# Antibody Fv variants against an archaeal LysR family transcriptional regulator

Target sequence: MKLKAKVWLERDGWPLLGEGRARLLEAIDEERSILKAAEKLEMSYRHAWGIIQRVNKAWGEDVVRSARGGKKGGKTELTANGRALLNEYHEKVATLERFLR

Starting Fv, with each chain numbered sequentially: VH: EVQLVESGGGLVQPGGSLRLSCAASGFTFAIAIMSWVRQAPGKGLEWVSVIIEADHTAYADSVKGRFTISRHNSKNTLYLQMNSLRAEDTAVYYCARDEEEDDVWGQGTTVTVSS VL: DIVMTQSPSFLSASVGDRVTITCRASQGHDDFDLAWYQQKPGKAPKLLIYAASELQSGVPSRFSGSGSGTEFTLTISSLQPEDFATYYCQQDDRNDKLTFGQGTKLEIK

Co-folded model of the target and the binder:
């Protein structure tokens, strides 16, 4: 038997970031595209977009943006706020996992 | 504050063309989901088209091949190019930011296709 | 293609009544992104319920949504005069296509 835990961040009682939402932000960071991230995670663009808007609302700041484009157009990227939030989630999870050992 | 304002509606003969515009403000336009939804007089809502990131689009079967959705991200403007118009295309056309939790709709622009 | 069928198409009720509107999808969708919209005459539609059961901010608590799979319900627990409107359910698919129900016109006696 192994002990498992689910961890998520909240703000003012609203869910902010858990494993699923964190995976989406990670995929957006890797793919530089919400559409490609959604395809990788087997969800529709509309569902991925809805997740991003829920995170934005709970946090109060945008977590993704469209980067300024060159000749090939812009790329989607995490904002500084989005990266900080994702890093905070990973740090809290790593801390909890060390405690559960 | 988020706002959407449609324009470009009018009276047009069958077979004619018309371009609708939707001016947007208050959000990151290039990655938003933008849709056109229409409503014929006395009828229900009918989804027309959507555009998402990287100009991927989808269309209702009733307009596919005749209508083209597009946007100009630096002008924050959504477009609907309507060609080969038919009487059944007569409707109020709404521009909408298509979201699960927080929708924004314009007030609509009227298109009438009549001889 | 998903076909959304609402029942009833027309409903007349008194202030204070409990009103129920049903929406049936021709096939289930694993995203379950069902929404309910209210439209008053001469106005653009307004979102009431998203994700089948989540109340939009600013929508009175007398509105509620329930259901899953292929059958969904919008309930108004105590009808108010301002609830006179047409109500639409809406669902999307994985291809980002949307479908609206045909609408339910609610009149207040």
């Amino acid at each position: 038997m192994k002990l498992k835990a689910k961890v998520w961040l909240e703000r003012d009682g609203w869910p902010l970031l858990g494993e699923g939402r964190a995976r989406l932000l990670e995929a957006i960071d890797e793919e530089r595209s919400i559409l490609k991230a959604a395809e990788k995670l087997e969800m529709s663009y509309r569902h991925a977009w809805g997740i991003i808007q829920r995170v934005n609302k709970a946090w109060g700041e945008d977590v993704v943006r469209s980067a300024r484009g060159g000749k090939k157009g812009g790329k989607t990227e995490l904002t500084a706020n989005g990266r900080a939030l994702l890093n905070e989630y990973h740090e809290k999870v790593a801390t909890l996992e060390r405690f559960l050992r | 504050e988020v706002q959407l304002v449609e324009s470009g509606g009018g009276l047009v003969q069958p077979g004619g063309s018309l371009r609708l515009s939707c001016a947007a403000s208050g959000f990151t336009f290039a990655i938003a989901i933008m849709s056109w939804v229409r409503q014929a007089p006395g009828k229900g809502l009918e989804w027309v088209s959507v555009i998402i990131e990287a100009d991927h689009t989808a269309y209702a079967d009733s307009v596919k091949g005749r209508f083209t959705i597009s946007r100009h991200n630096s002008k924050n403007t959504l477009y609907l190019q309507m060609n080969s118009l038919r009487a059944e295309d007569t409707a109020v056309y709404y521009c909408a930011r298509d979201e699960e939790e927080d929708d924004v709709w314009g007030q609509g622009t009227t298109v009438t296709v009549s001889s | 293609d998903i076909v959304m069928t609402q029942s009833p198409s027309f409903l007349s009720a008194s202030v204070g009544d409990r009103v129920t509107i049903t929406c049936r999808a021709s096939q289930g969708h694993d995203d379950f992104d069902l929404a309910w919209y209210q439209q008053k005459p001469g106005k653009a539609p307004k979102l009431l319920i998203y994700a089948a059961s989540e109340l939009q901010s600013g929508v009175p608590s007398r509105f509620s949504g329930s259901g899953s799979g292929t059958e969904f319900t919008l309930t108004i627990s105590s009808l108010q005069p301002e609830d006179f409107a047409t109500y639409y359910c809406q669902q999307d698919d994985r291809n980002d296509k949307l479908t609206f129900g045909q609408g339910t016109k609610l009149e207040i006696k």

All structures and binding effects are computational predictions; nothing was measured experimentally.

## CDR-L3 and the heavy-chain loops

Trial 1 made light-chain K97T, at a CDR-L3 lysine with no persistent target contact. The swap was predicted to leave an equally good binder, and the parent was retained. Thr97 also made no lasting contact, which probably explains the indifference.

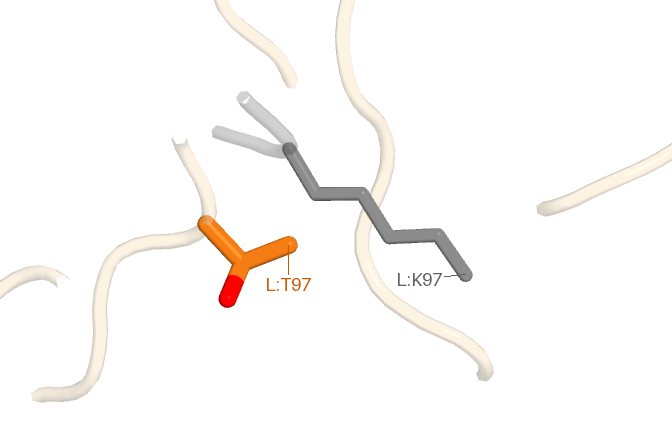
Light-chain K97T, with the old side chain gray and the new one orange; target residues, blue in these close-ups, are too distant to appear. In every panel, a dashed line is a polar contact in that particular model; only those that persist from model to model count as bonds in the text.

Trial 2 paired heavy-chain I33E with light-chain D92W. Ile33 lay against target Tyr45, Arg46 and Trp49, while Asp92 formed a salt bridge with target Arg46. The complex was predicted to form far less readily, and the pair was discarded. No reliable pose emerged. Placing charge between aromatic rings or losing the salt bridge could have been responsible.

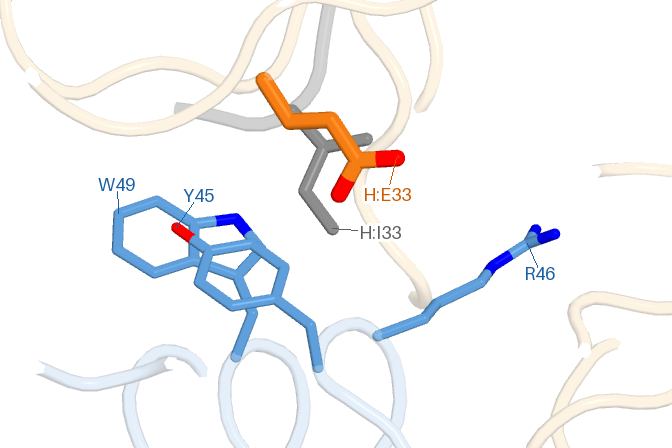
Heavy-chain I33E with target Tyr45, Arg46 and Trp49.

Trial 3 tested heavy-chain D102N, at a CDR-H3 aspartate lacking stable target contacts. Modelled binding dropped, and the parent stood. The variant could not be placed confidently, and the contacts offered no explanation.

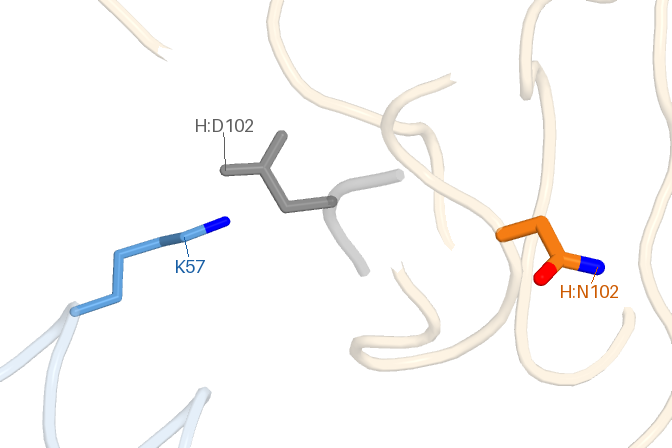
Heavy-chain D102N, overlaid on the parent's pose, with target Lys57.

Trial 4 combined heavy-chain H56F and light-chain R94S, whose original residues touched target Leu35 and Glu42, respectively. Relative to the parent, they greatly weakened the predicted association and were dropped. With no dependable pose, neither mutation could be singled out.

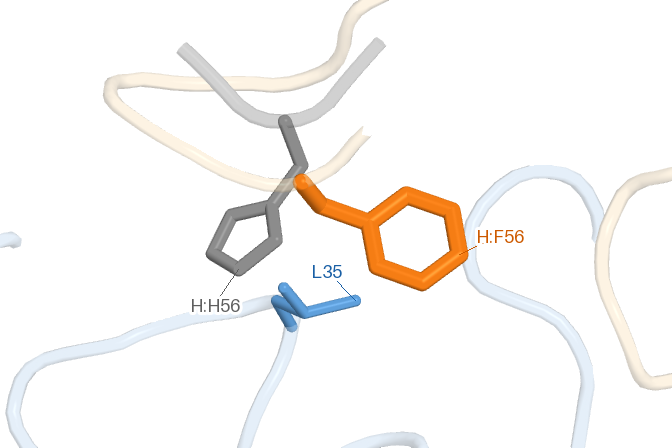
Heavy-chain H56F with target Leu35.

Trial 5 introduced heavy-chain D98N, at a CDR-H3 aspartate salt-bridged to target Arg46. The computed binding call was a gain, and this variant became the parent. Asn98 only grazed Arg46, and the pose shifted. Light-chain Asp33 and Asp92 gained hydrogen bonds to target His47 and Ser44, respectively, and heavy-chain Glu100 reached target Gly50. Heavy-chain Ile31 left target Trp49, and heavy-chain Glu101 lost its bridge to target Arg54. Because light-chain Asp92 already paired with Arg46, the charge at heavy-chain 98 may have been dispensable, its removal allowing a better overall fit.

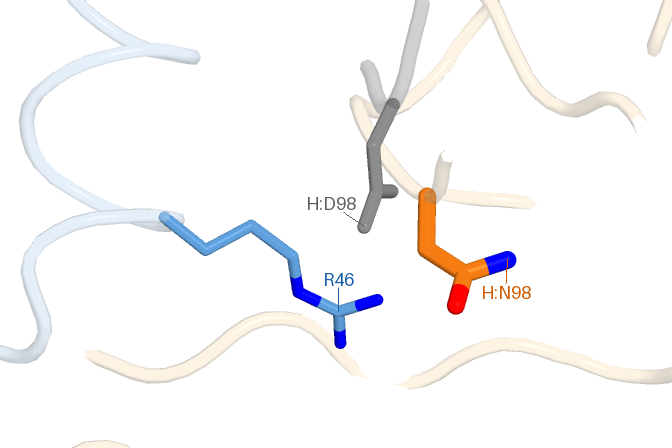
Heavy-chain D98N with target Arg46.

Trial 6 made heavy-chain N98W and E99W, where Asn98 brushed target Arg46 and Glu99 rested on target Trp49. Swapping in both was predicted to give a weaker binder, so the parent remained. The pose was uncertain; adjacent indole rings may have been too bulky for this loop.

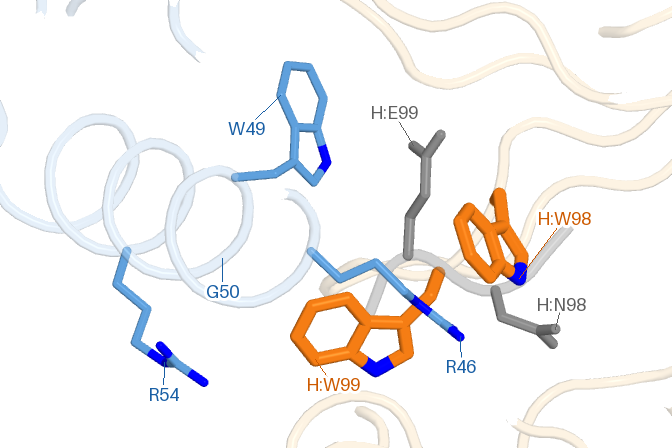
Heavy-chain N98W and E99W with target Arg46, Trp49, Gly50 and Arg54.

## Contacts around target Met43 to Trp49

Trial 7 joined heavy-chain I33V to light-chain D31E. Ile33 contacted target Tyr45 and Arg46, and Asp31 contacted target Met43. The complex was expected to form less readily, and neither mutation was kept. Val33 reached only Tyr45, while Glu31 lost steady contact. The pose moved, gaining contacts through heavy-chain Ile31 and Glu53 but losing others, including the bridge from heavy-chain Glu101 to target Lys57. Valine's shorter reach may have contributed.

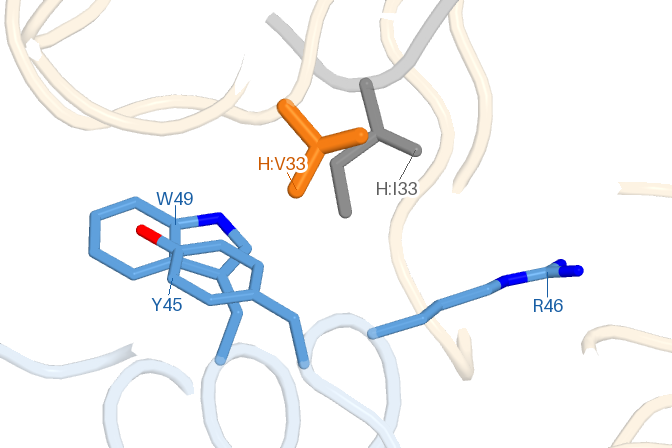
Heavy-chain I33V with target Tyr45, Arg46 and Trp49.

Trial 8 tested light-chain D31R and D92E. Asp31 touched target Met43; Asp92 hydrogen-bonded to target Ser44 and ion-paired with Arg46. Binding fell in the model, leaving the parent in place. Arg31 found no stable partner, and Glu92 kept the salt bridge but lost Ser44. In the shifted pose, light-chain Asp33 also lost its bond to target His47. Preserving the charge pair was apparently not enough.

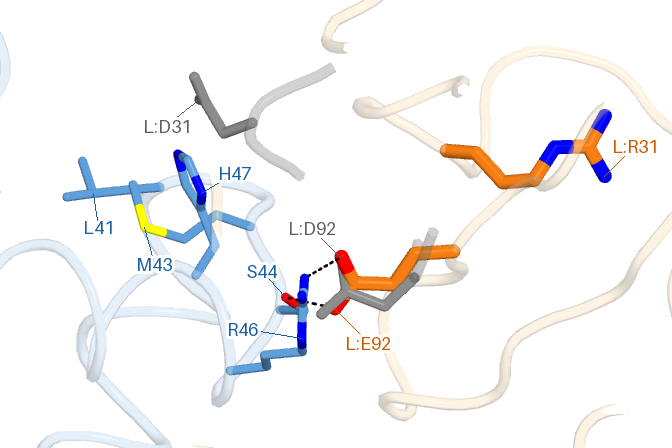
Light-chain D31R and D92E with target Leu41, Met43, Ser44, Arg46 and His47.

Trial 9 introduced light-chain F32H and L98Y. Phe32 scarcely reached target His47, and Leu98 had no persistent contact in this parent. Together they strengthened the predicted association and were carried forward. His32 now sat against His47, and Tyr98 against target Arg46. The pose adjusted, bringing heavy-chain Ile33 onto target Trp49 and letting heavy-chain Glu53 hydrogen-bond to the backbone of target Ile34 and Leu35. Polar rings plausibly suited these partners, as tyrosine can stack with arginine, although the individual contributions were not separated.

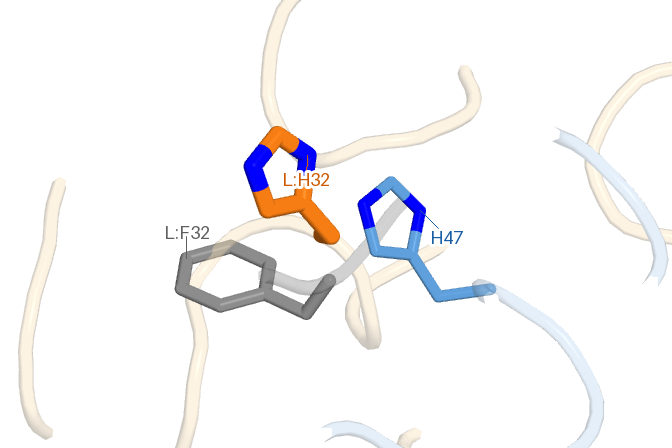
Light-chain F32H with target His47.

Trial 10 paired heavy-chain I52Y with light-chain D92Q. Ile52 leaned on target Tyr45, while Asp92 bonded to target Ser44 and Arg46. The predicted call was a large loss, and the pair was set aside. No trustworthy pose was obtained. Crowding at Tyr45 or a poor fit of the longer glutamine was possible.

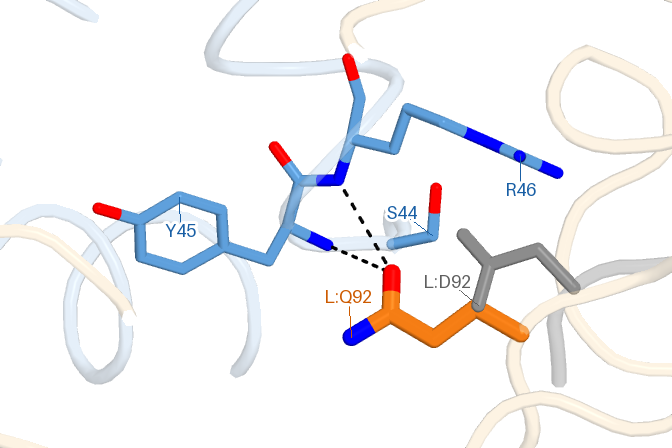
Light-chain D92Q with target Ser44, Tyr45 and Arg46.

Trial 11 made heavy-chain N98F, at the asparagine that skimmed target Arg46. The substitution was predicted to leave binding about as strong, and the parent was kept. Phe98 made no lasting contact, and some neighbouring interactions lapsed, including that of heavy-chain Glu99 with target Trp49. The position seemed to tolerate a neutral ring without profiting from it.

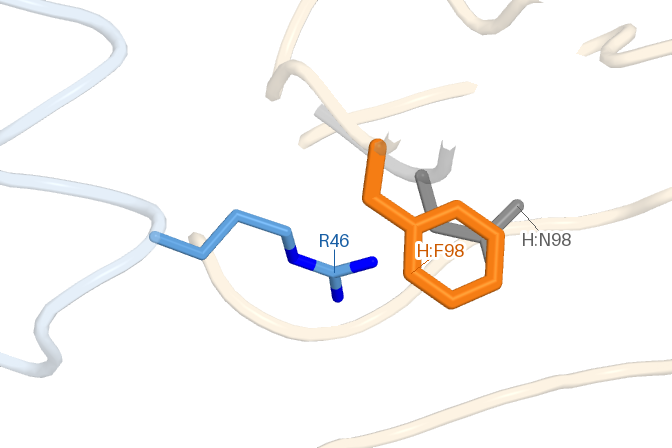
Heavy-chain N98F with target Arg46.

Trial 12 combined light-chain D92V and D96N. Asp92 held its hydrogen bond to target Ser44 and salt bridge to Arg46, whereas Asp96 lightly touched target Leu35 and Tyr45. The complex was predicted to form more readily, and this variant became the parent. Val92 packed against Ser44 without either bond, and Asn96 remained marginal. Light-chain His29 and Asp30 gained contacts with target Ser44 and Met43, respectively, and Asp30 also hydrogen-bonded to the Ser44 backbone, while light-chain Arg94 left Met43. A compact residue at 92 may have let CDR-L1 settle closer, though the removal of charge at 96 could also have mattered.

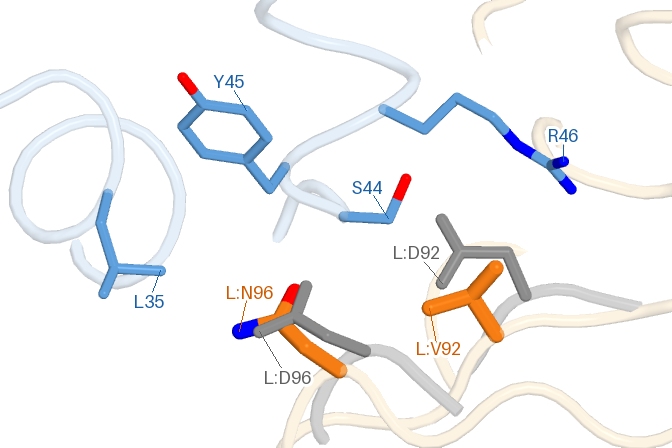
Light-chain D92V and D96N with target Leu35, Ser44, Tyr45 and Arg46.

## CDR-H1, CDR-L3 and CDR-H2

Trial 13 tested heavy-chain A32Y with light-chain R94S; neither original residue steadily contacted the target. Computed binding dropped sharply, and the parent stood. Tyr32 reached target Trp49, and light-chain Asn96 bonded to the target Tyr45 backbone, but Ser94 had no stable partner. Heavy-chain Glu99 lost its hydrogen bond to Trp49, and light-chain His29 and Asp30 lost interactions with target Ser44. The new ring may have disturbed the fit, but R94S had also appeared in trial 4 and could not be excluded.

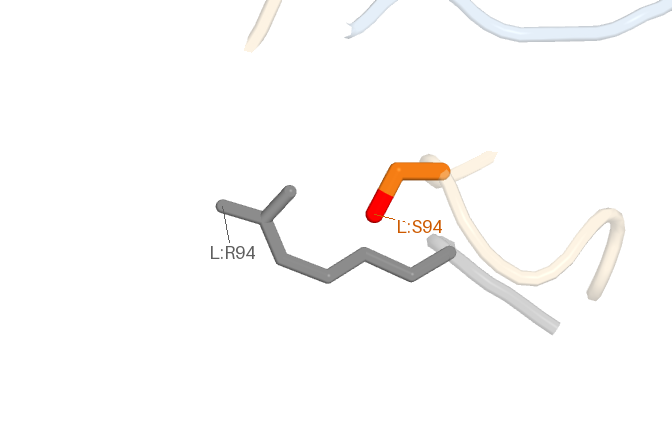
Light-chain R94S, with no target residue near enough to be drawn.

Trial 14 made light-chain N96W, at a residue just touching target Leu35 and Tyr45. Relative to the parent, it markedly weakened the modelled association and was rejected. Trp96 packed against Tyr45, and new heavy-chain contacts appeared with target Asp62, Val64 and the Arg46 backbone. However, heavy-chain Ile33 left Arg46, and light-chain His29 and Asp30 left target Ser44 and Met43. The indole probably gained its contact by displacing better ones.

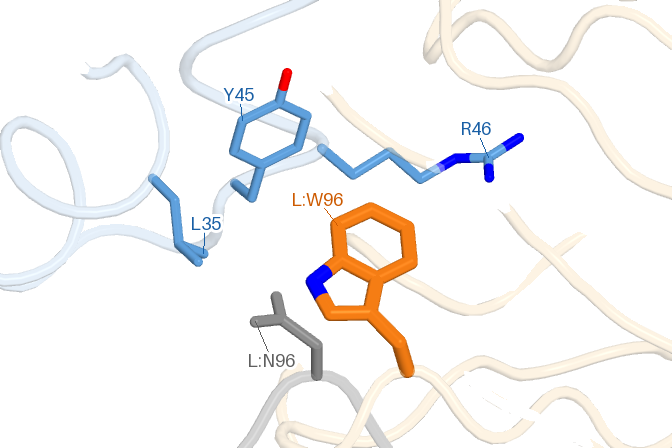
Light-chain N96W with target Leu35, Tyr45 and Arg46.

Trial 15 introduced light-chain Q90K, at a glutamine hydrogen-bonded to target Arg46. The binding prediction was a large loss, so the parent was retained. Lys90 placed a positive charge beside the arginine. Although heavy-chain Asn98 and light-chain Val92 picked up contacts with Arg46, the light-chain His29 and Asp30 interactions with target Met43 and Ser44 were lost. Replacing a hydrogen bond with repulsion was the likely cause.

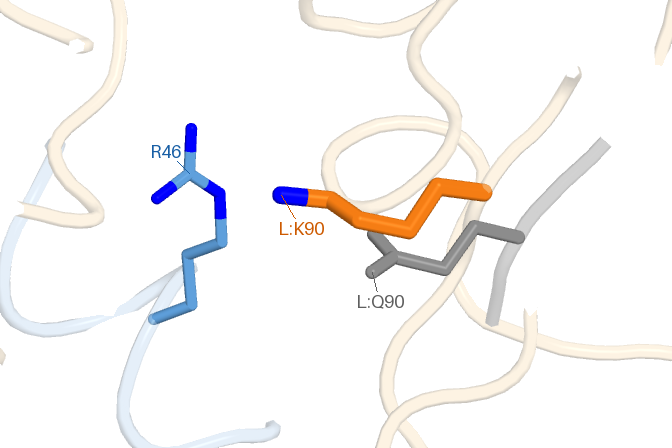
Light-chain Q90K with target Arg46.

Trial 16 paired heavy-chain I33G and E53G. Ile33 spanned target Tyr45, Arg46 and Trp49. Glu53 hydrogen-bonded to target Ser33 and the Ile34 and Leu35 backbone, and also engaged Leu35 and Tyr45. Swapping in glycines was predicted to leave a much weaker binder, and both were discarded. Gly33 only grazed Tyr45, Gly53 had no steady contact, and light-chain Asp33 and Tyr98 stopped packing against Arg46. Contacts gained elsewhere apparently could not replace the lost packing and hydrogen bonds.

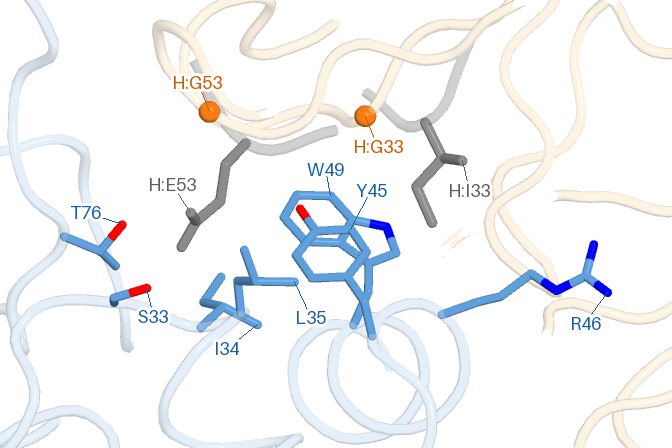
Heavy-chain I33G and E53G with target Ser33, Ile34, Leu35, Tyr45, Arg46, Trp49 and Thr76.

## The resulting interface

The best design came from trial 12 and carried heavy-chain D98N with light-chain F32H, D92V, D96N and L98Y. Its predicted binding was far better than that of the starting Fv, with moderate confidence in the modelled interface.

Final sequence: VH: EVQLVESGGGLVQPGGSLRLSCAASGFTFAIAIMSWVRQAPGKGLEWVSVIIEADHTAYADSVKGRFTISRHNSKNTLYLQMNSLRAEDTAVYYCARNEEEDDVWGQGTTVTVSS VL: DIVMTQSPSFLSASVGDRVTITCRASQGHDDHDLAWYQQKPGKAPKLLIYAASELQSGVPSRFSGSGSGTEFTLTISSLQPEDFATYYCQQVDRNNKYTFGQGTKLEIK

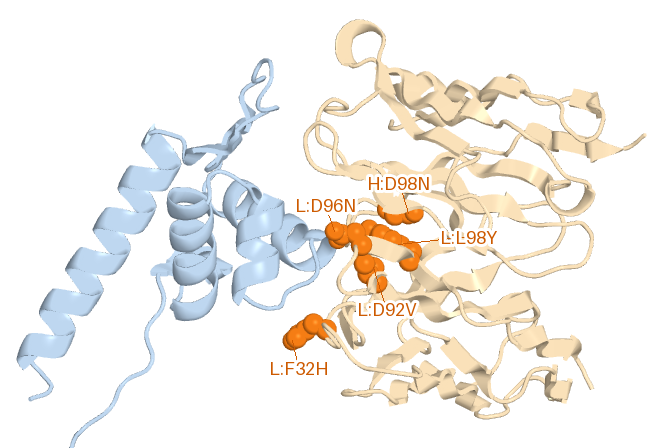
The final complex, with the target pale blue, the binder pale orange and side chains differing from the start as orange spheres.

The predictions favored an interface centred on the target's helical Tyr45, Arg46 and Trp49, covered by medium-sized hydrophobic residues: heavy-chain Ile33, flanked by Ile31 and Ile52. Arg46 was best met by a hydrogen-bonding amide, an acid and a ring, supplied by light-chain Gln90, Asp33 and Tyr98. Acids also served at heavy-chain Glu53, which bonded to target Ser33, Ile34 and Leu35; at heavy-chain Glu99, beside Trp49; and at heavy-chain Glu100 and Glu101, which paired with target Arg54 and Lys57. Light-chain His29, Asp30 and His32 provided polar contacts along target Met43, Ser44 and His47.

The predictions also favored a neutral residue at heavy-chain 98, retention of heavy-chain Asp102 and, as a pair, compact neutral residues at light-chain 92 and 96, so more salt bridges to Arg46 were not necessarily better. They disfavored positive charge at light-chain 90, a bulky ring at light-chain 96 and, on evidence from paired mutations only, shortening or charging heavy-chain Ile33.